Q: The target is a fibronectin type III domain-containing protein from a Phycisphaerales bacterium: MRVIPKTPREQIAFLTIHLPAWAQEPGAIGLSPAEIAGLQELLDAARDLQMRAADARDAARGATASFNDAAGRMRDAAARAVAKIKATAAGDQAVYSAAMIPQPAPGSPVPAPGKPFKPAFTLVGGGCVRLTWKCRNPRGSDGTMYQIERAVGGTREFTHLATVGEKSFTDTTLPRGAAEVEYRVTAIRSTRRGEAAGFVLTFGVDEAQSAAPRLAA

The starting binder is this minibinder: SPPRIDFWGRRIAEDTYLVTAREFDEDGNEISDPTEAPATIVNGNLRFSMDDDTVFEYPIRDR

A model of the two together, with the target as the first chain:
């Protein structure tokens, strides 16, 4: 008949319950105080290592969860980046080669996208400008993107602001006091770029009265 | 030439401006009647509304 349980977990529980009772009068049950002390040391070591093993499993589960979450976020961001690369390429094979991604299989040559037209400006809160436009997309033209560039102060020195998928863009970075702002919008589809369109916004103030700030145009 | 919108502020009182907006098409033709709105300075921005639904702010020169 087996008194000692089969599993280490059960054996630890068994001795945790029984050793205090055996320690009361060891000689009455045929044990020495040295044998009780030795069993107590072995029990203490086993319990410590049991706790450390449980902590390691919990840490491993936490690390795996963190890894899976981070990988998911990385995958989602990479997918968005690839979509932007394809839009930027607009038929430029060098861009696909530089990114080491496959160029889409060509069908018939796709016409370039149209020139953007009919701009509308909305001056939104916080000194921001929202630009909207229209553009005729080519037949079969899912995935048309729009590159937005800006030149300030009439310099025609354009800088890139964004590439967007909708016919709308909000500029939150307009320098204070700019008298003239030109936006340049270029439609991009797959491997093709359309003719760029400029849209101009000017601001001025009546200079004859000017202790007041000058309106930028 | 590009289509454009010109905004012009004229000071009409100590803290009040009148902003005129004029729109032009690609050919330089003015495509709407000029519109006017009163404006004030709020946090370094010229703030005005051209209609009942929208408050416009333009960042003017740093103070």
């Amino acid at each position: 008949m087996r008194v000692i349980p089969k599993t280490p977990r059960e054996q630890i529980a068994f001795l945790t319950i029984h050793l205090p009772a055996w320690a009361q009068e060891p000689g009455a049950i045929g044990l020495s105080p040295a044998e009780i002390a030795g069993l107590q040391e072995l029990l203490d070591a086993a319990r410590d290592l049991q706790m450390r093993a449980a902590d390691a499993r919990d840490a491993a589960r936490g690390a795996t969860a963190s890894f899976n979450d981070a990988a998911g976020r990385m995958r989602d961001a990479a997918a968005r980046a690839v979509a932007k690369i394809k839009a930027t390429a607009a038929g430029d094979q060098a861009v696909y080669s530089a990114a080491m991604i496959p160029q889409p299989a060509p069908g018939s040559p796709v016409p370039a996208p149209g020139k953007p037209f009919k701009p509308a400006f909305t001056l939104v809160g916080g000194g921001c400008v929202r630009l909207t436009w229209k553009c005729r997309n080519p037949r079969g033209s899912d995935g048309t993107m729009y590159q937005i560039e800006r030149a300030v102060g009439g310099t025609r020195e354009f800088t890139h602001l964004a590439t967007v998928g909708e016919k709308s863009f909000t500029d939150t970075t307009l320098p204070r006091g700019a008298a003239e702002v030109e936006y340049r919008v270029t439609a991009i589809r797959s491997t093709r770029r359309g003719e760029a369109a400029g849209f101009v916004l000017t601001f001025g103030v009546d200079e004859a009265q000017s202790a007041a700030p000058r309106l930028a145009a | 030439s590009p289509p454009r919108i010109d905004f012009w502020g004229r000071r009409i009182a100590e803290d009040t401006y009148l902003v005129t907006a004029r729109e032009f098409d690609e050919d330089g033709n003015e495509i709407s009647d000029p519109t006017e709105a009163p404006a004030t300075i709020v946090n370094g921005n010229l703030r005005f509304s051209m209609d009942d639904d929208t408050v416009f702010e333009y960042p003017i020169r740093d103070r």

A: All structures and binding outcomes here are computed predictions, not laboratory measurements.

Q: What does P3→V/I60→E do to the binder?

A: Computed binding goes down sharply. Binder P3 rested on target P119 and shared a backbone hydrogen bond with V200, while I60 only grazed target R176 and G177. The variant has no reliably predicted placement, and the damage cannot be assigned to either edit. The starting design remains the baseline.

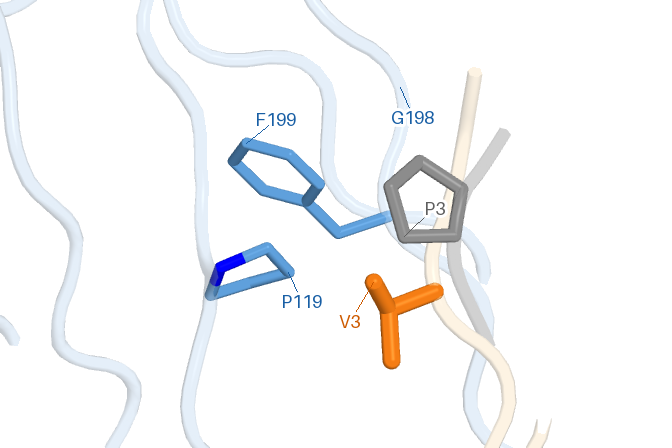
P3→V near target P119, G198 and F199, with the old side chain gray, the new one orange and target residues blue. In every panel, a dashed line is a polar contact in that particular model; the text follows the consensus of the predictions, so the two can differ.

Q: What about G9→A/E57→P?

A: Computed binding goes up, and the binder shifts position. In its first strand, A9 keeps glycine's backbone hydrogen bonds to target G204 and D206. In a binder loop, E57 touched target G125 and G126, whereas P57 sits against L123, L174 and F203 and forms a backbone bond with G177. A compact, nonpolar ring plausibly suits that hydrophobic patch, though the edits' contributions are not separated. Both enter the baseline.

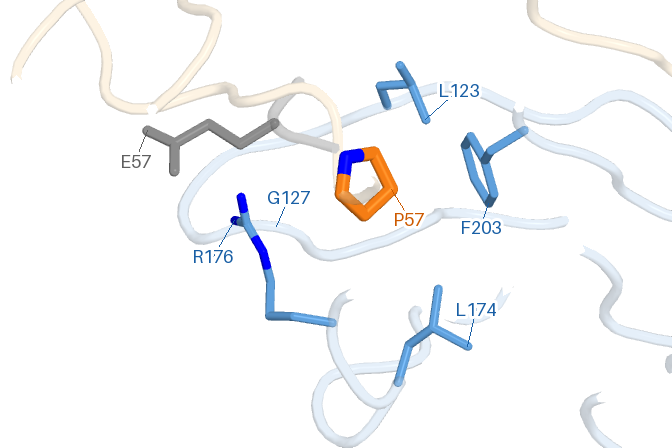
E57→P near target L123, L174 and F203, with the old binder overlaid on the new pose.

Q: And I5→Q, in the first strand?

A: Computed binding goes up. Binder I5 lay against target F121 and L201. Glutamine gives up L201 but stays on F121 and hydrogen-bonds to its backbone, while the strand remains paired with target V200 and T202. Its amide may help by satisfying an exposed backbone group. Q5 joins the baseline.

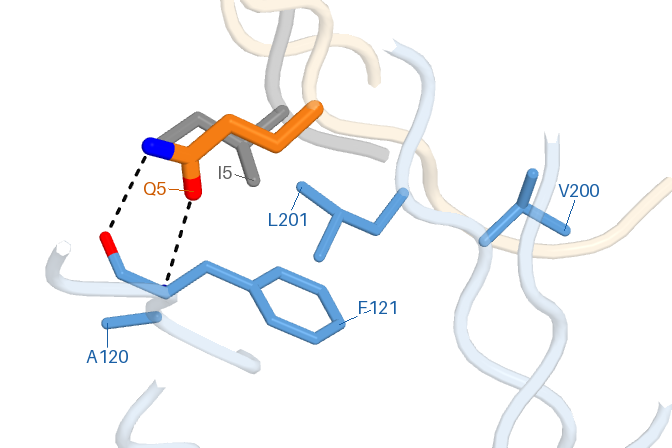
I5→Q beside target F121, V200 and L201.

Q: How does T54→M fare?

A: There is a large drop in computed binding. Binder loop residue T54 touched both target L123 and V124; methionine keeps only L123, and binder P57 loses its backbone bond to target G177. The longer side chain may unseat the loop, so T54 stays.

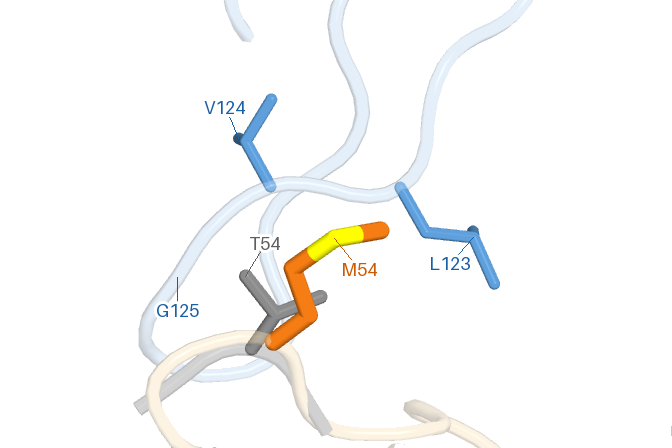
T54→M by target L123, V124 and G125, with the old binder overlaid on the new pose.

Q: What happens with Q5→I/W8→I?

A: Computed binding holds about level. Binder I5 regains target L201 but loses the hydrogen bond to F121. W8 stretched along target G204, V205 and D206, while the smaller I8 reaches only G204. The contacts don't explain why these losses are tolerated, and they caution against treating Q5 or W8 as essential. The baseline keeps both.

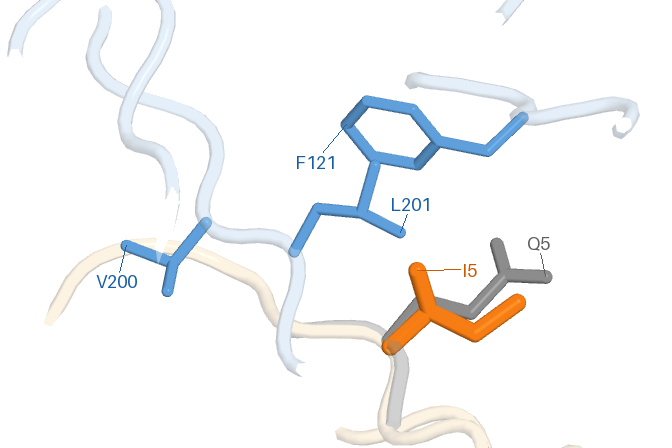
Q5→I near target F121, V200 and L201, with the old binder overlaid on the new pose.

Q: What does V55→D do?

A: Computed binding goes down. Both side chains only skim the target's glycine-rich loop around G126 and G127, but with aspartate, binder F56 and P57 lose their backbone hydrogen bonds to target R176 and G177. A charge here may disturb how the binder loop settles. V55 is retained.

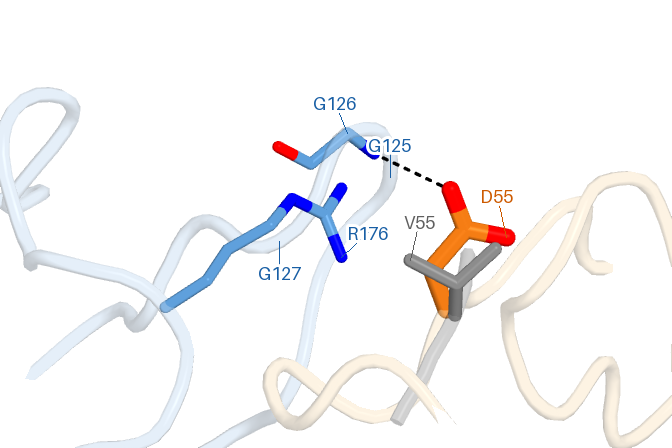
V55→D near target G125, G126, G127 and R176.

Q: And P59→G, further along that loop?

A: This design's computed binding goes down. Binder P59 leaned on target G177, which glycine hardly reaches, and binder R61 lets go of target E207. Removing the ring probably costs rigidity as well as contact. The baseline keeps P59.

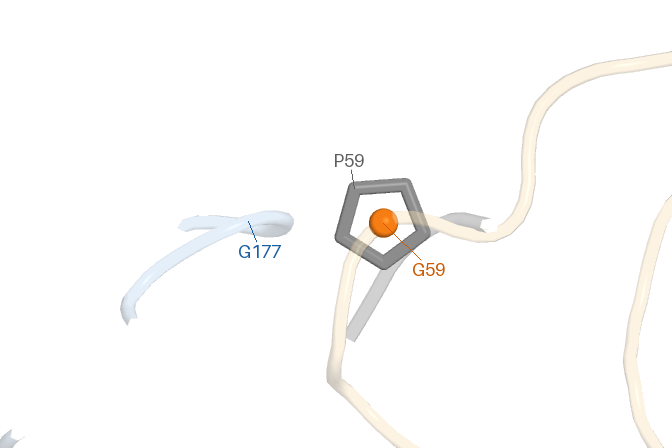
P59→G beside target G177, with the old binder overlaid on the new pose.

Q: What comes of I12→L?

A: Computed binding is essentially unchanged. Binder I12, in the first strand, brushed target Q209 and S210, and leucine brushes P213 instead. Such glancing contact seems to favor neither shape, and I12 stays.

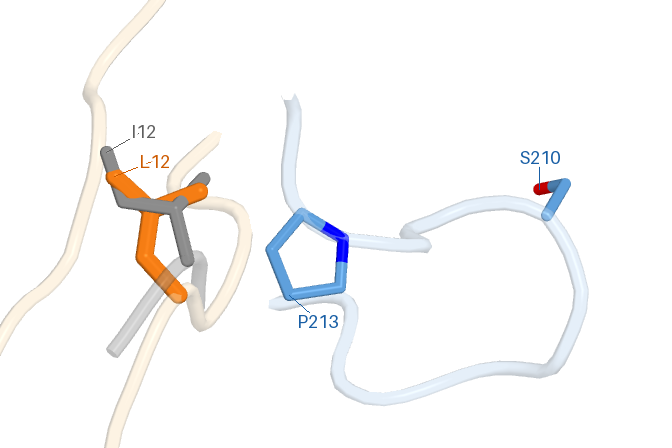
I12→L near target S210 and P213.

Q: What about D6→S, in the same strand?

A: Computed binding goes up. Binder D6 hydrogen-bonded to target T202, which serine scarcely touches. However, binder R4 gains a salt bridge with target E180, W8 reaches F203, and V55 makes a backbone bond with G125. Removing the nearby negative charge may free R4 to pair with the target's glutamate. This design becomes the baseline.

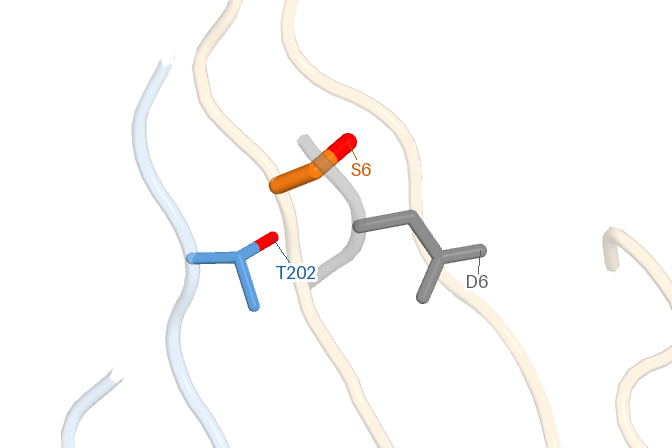
D6→S beside target T202.

Q: How does P57→Y do?

A: Computed binding goes down steeply. Binder P57 nestled against target L123, G127 and F203, with a backbone bond to G177. Tyrosine leaves these for target G125 and a hydrogen bond to target D55, while binder F7 and W8 lose contact with target F121 and F203, respectively. The large ring probably cannot fit where proline did. P57 stays.

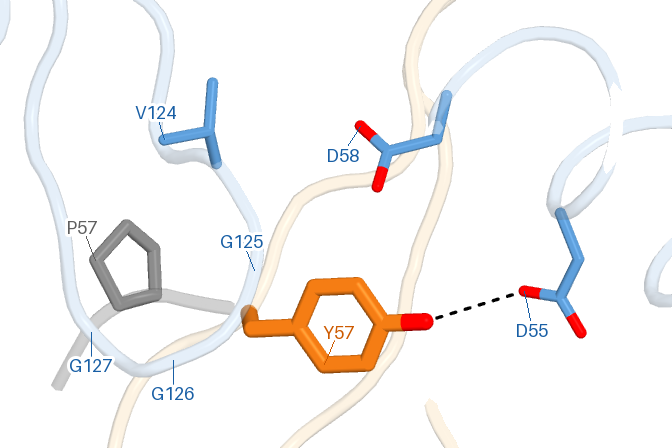
P57→Y near target D55, D58 and G125, with the old binder overlaid on the new pose.

Q: And the pair D53→G/P57→Y?

A: Again, computed binding goes down a long way. Binder position 53 makes only faint contact either way, moving from target G125 and G126 toward target R9, R57 and R61. Y57 rests on target G125, away from the hydrophobic patch. Any flexibility from glycine apparently cannot compensate, and neither edit is kept.

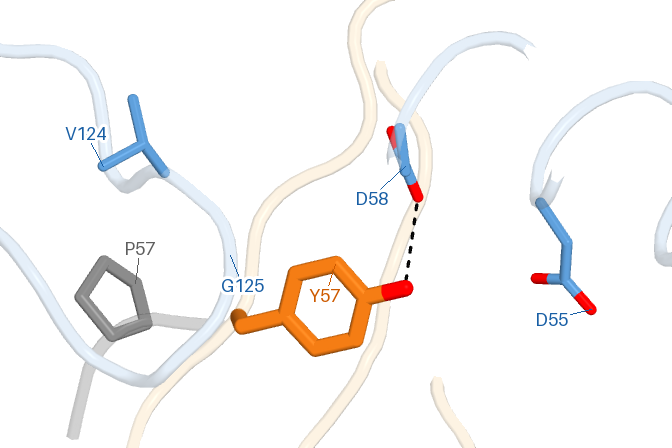
P57→Y, in the design with D53→G, near target D55, D58 and G125, with the old binder overlaid on the new pose.

Q: What about R4→M/P57→Y?

A: The result is a large fall in computed binding. Binder M4 lies on target V200 and T202 but cannot form arginine's salt bridge with E180, and Y57 merely grazes target G127. Since tyrosine alone causes a large fall, this says little about methionine. The baseline stands.

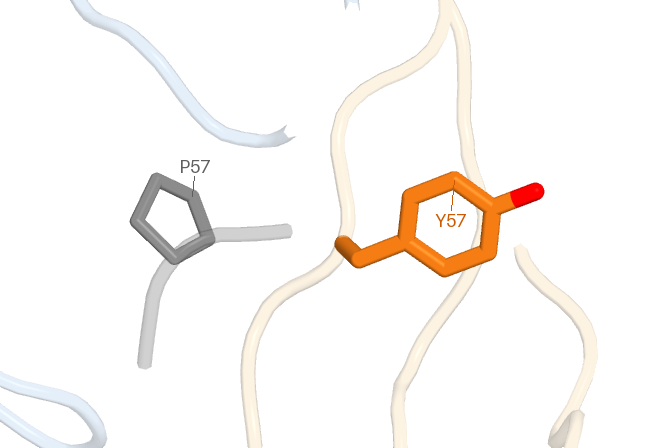
P57→Y, in the design with R4→M, with the old binder overlaid on the new pose and no target residue close enough to show.

Q: What does R4→M do alone?

A: Computed binding goes down, though less than with the tyrosine. The salt bridge to target E180 disappears, and binder M4 takes over P3's contact with target P119, while binder P2 leaves G198 and V200. The strand's start seems to slip, suggesting that arginine helps hold it in register. R4 is kept.

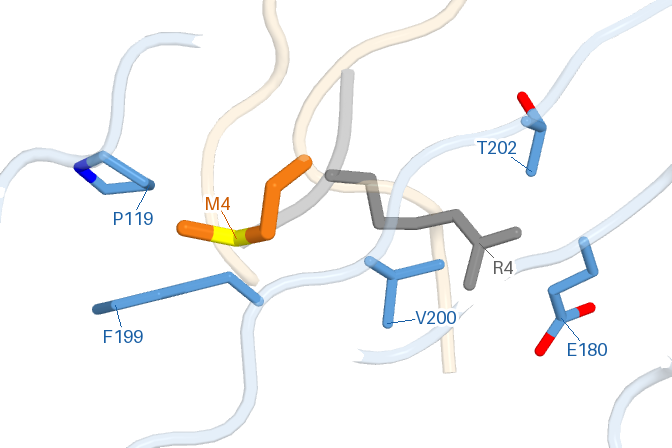
R4→M near target P119, E180, V200 and T202.

Q: And R47→K?

A: Computed binding stays about the same. In the binder's fourth strand, neither residue touches the target consistently, and the positive charge is preserved. The baseline keeps R47.

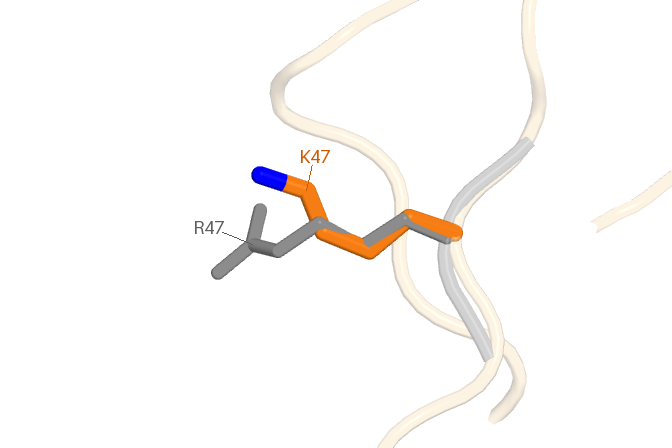
R47→K, with the old binder overlaid on the new pose and no target residue close enough to show.

Q: What happens with T40→S?

A: There is no appreciable change in computed binding. This position in the binder's third strand has no lasting target contact with either side chain, so a missing methyl group probably matters little. T40 remains.

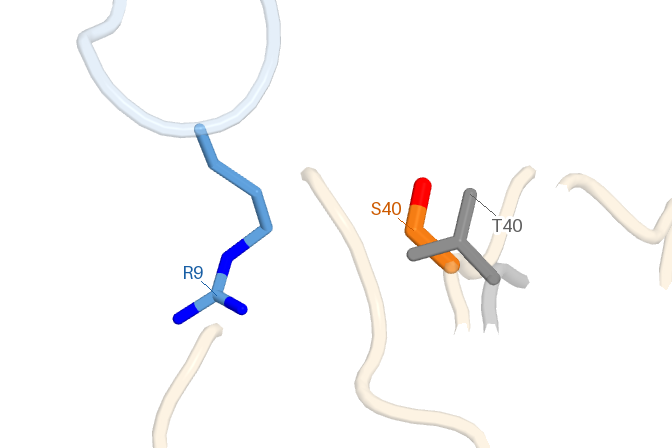
T40→S, with target R9 shown.

Q: How about I12→K?

A: Computed binding is about level. In the current baseline, binder I12 rests on target P213, and lysine makes no persistent contact. Together with the leucine result, this suggests a tolerant position at the interface's edge. The edit is not adopted.

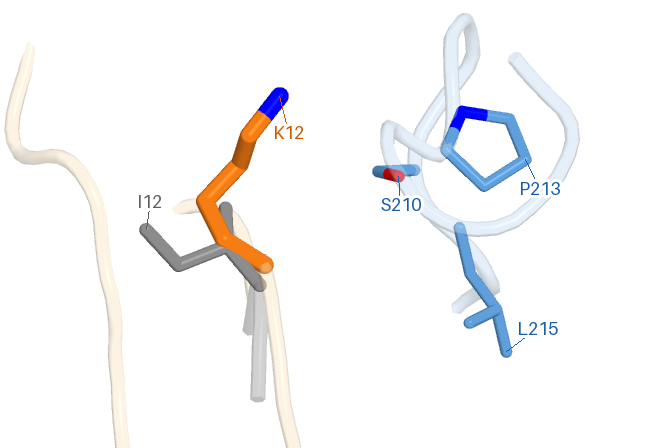
I12→K near target S210, P213 and L215.

Q: What does F7→Q/Y17→R do?

A: Computed binding goes down heavily, and the variant has no dependable predicted placement. Binder F7 sat among target F121, L123, L201 and F203, with backbone bonds to T202 and G204. Y17, in the binder's second strand, hydrogen-bonded to target E207. Polar glutamine seems a poor match for that hydrophobic cluster, but neither edit is isolated. Both are dropped.

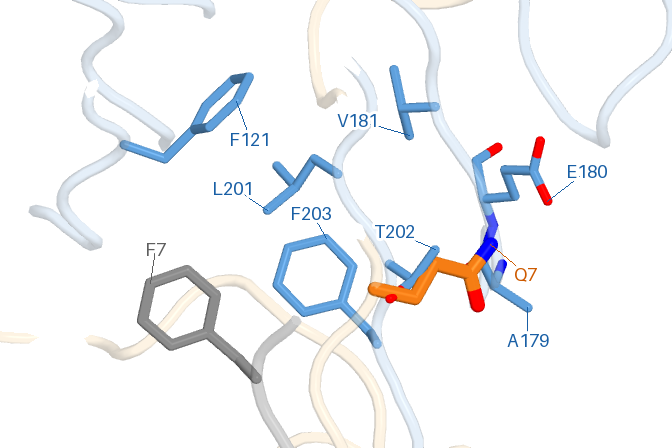
F7→Q near target F121, L201, T202 and F203, with the variant overlaid on the earlier design's pose.

Q: Which design is best overall?

A: The one carrying I5→Q/D6→S/G9→A/E57→P. Its computed binding is far above that of the start, and its interface is predicted with confidence.

Its sequence is: SPPRQSFWARRIAEDTYLVTAREFDEDGNEISDPTEAPATIVNGNLRFSMDDDTVFPYPIRDR

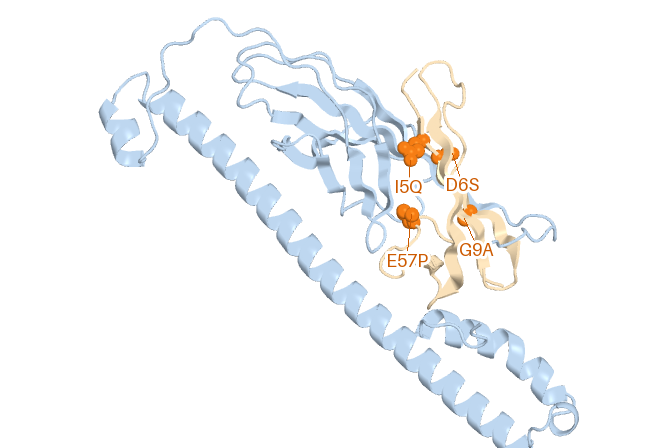
The whole final complex, with the target pale blue, the binder pale orange and the side chains that differ from the start as orange spheres.

Q: What does this target want from a binder?

A: The predictions favor a binder strand paired, backbone to backbone, with target V200, T202, G204 and D206. Along it, they favor arginine at 4 to meet target E180, and small, neutral serine over aspartate at 6. Aromatic F7 fills the hydrophobic cluster of target F121, L123, L201 and F203, although its importance is inferred from contacts and a paired edit. Glutamine at 5 offers a hydrogen bond to the backbone of target F121, but isoleucine is tolerated there alongside I8.

They also favor a compact binder loop over target L123, F203 and G177, with threonine at 54, uncharged valine at 55 and prolines at 57 and 59. Binder positions 12, 40 and 47 tolerate the edits tried. The predictions argue against longer or bulkier side chains such as M54 and Y57, aspartate at 55, glycine at 59, and removing the positive charge at 4.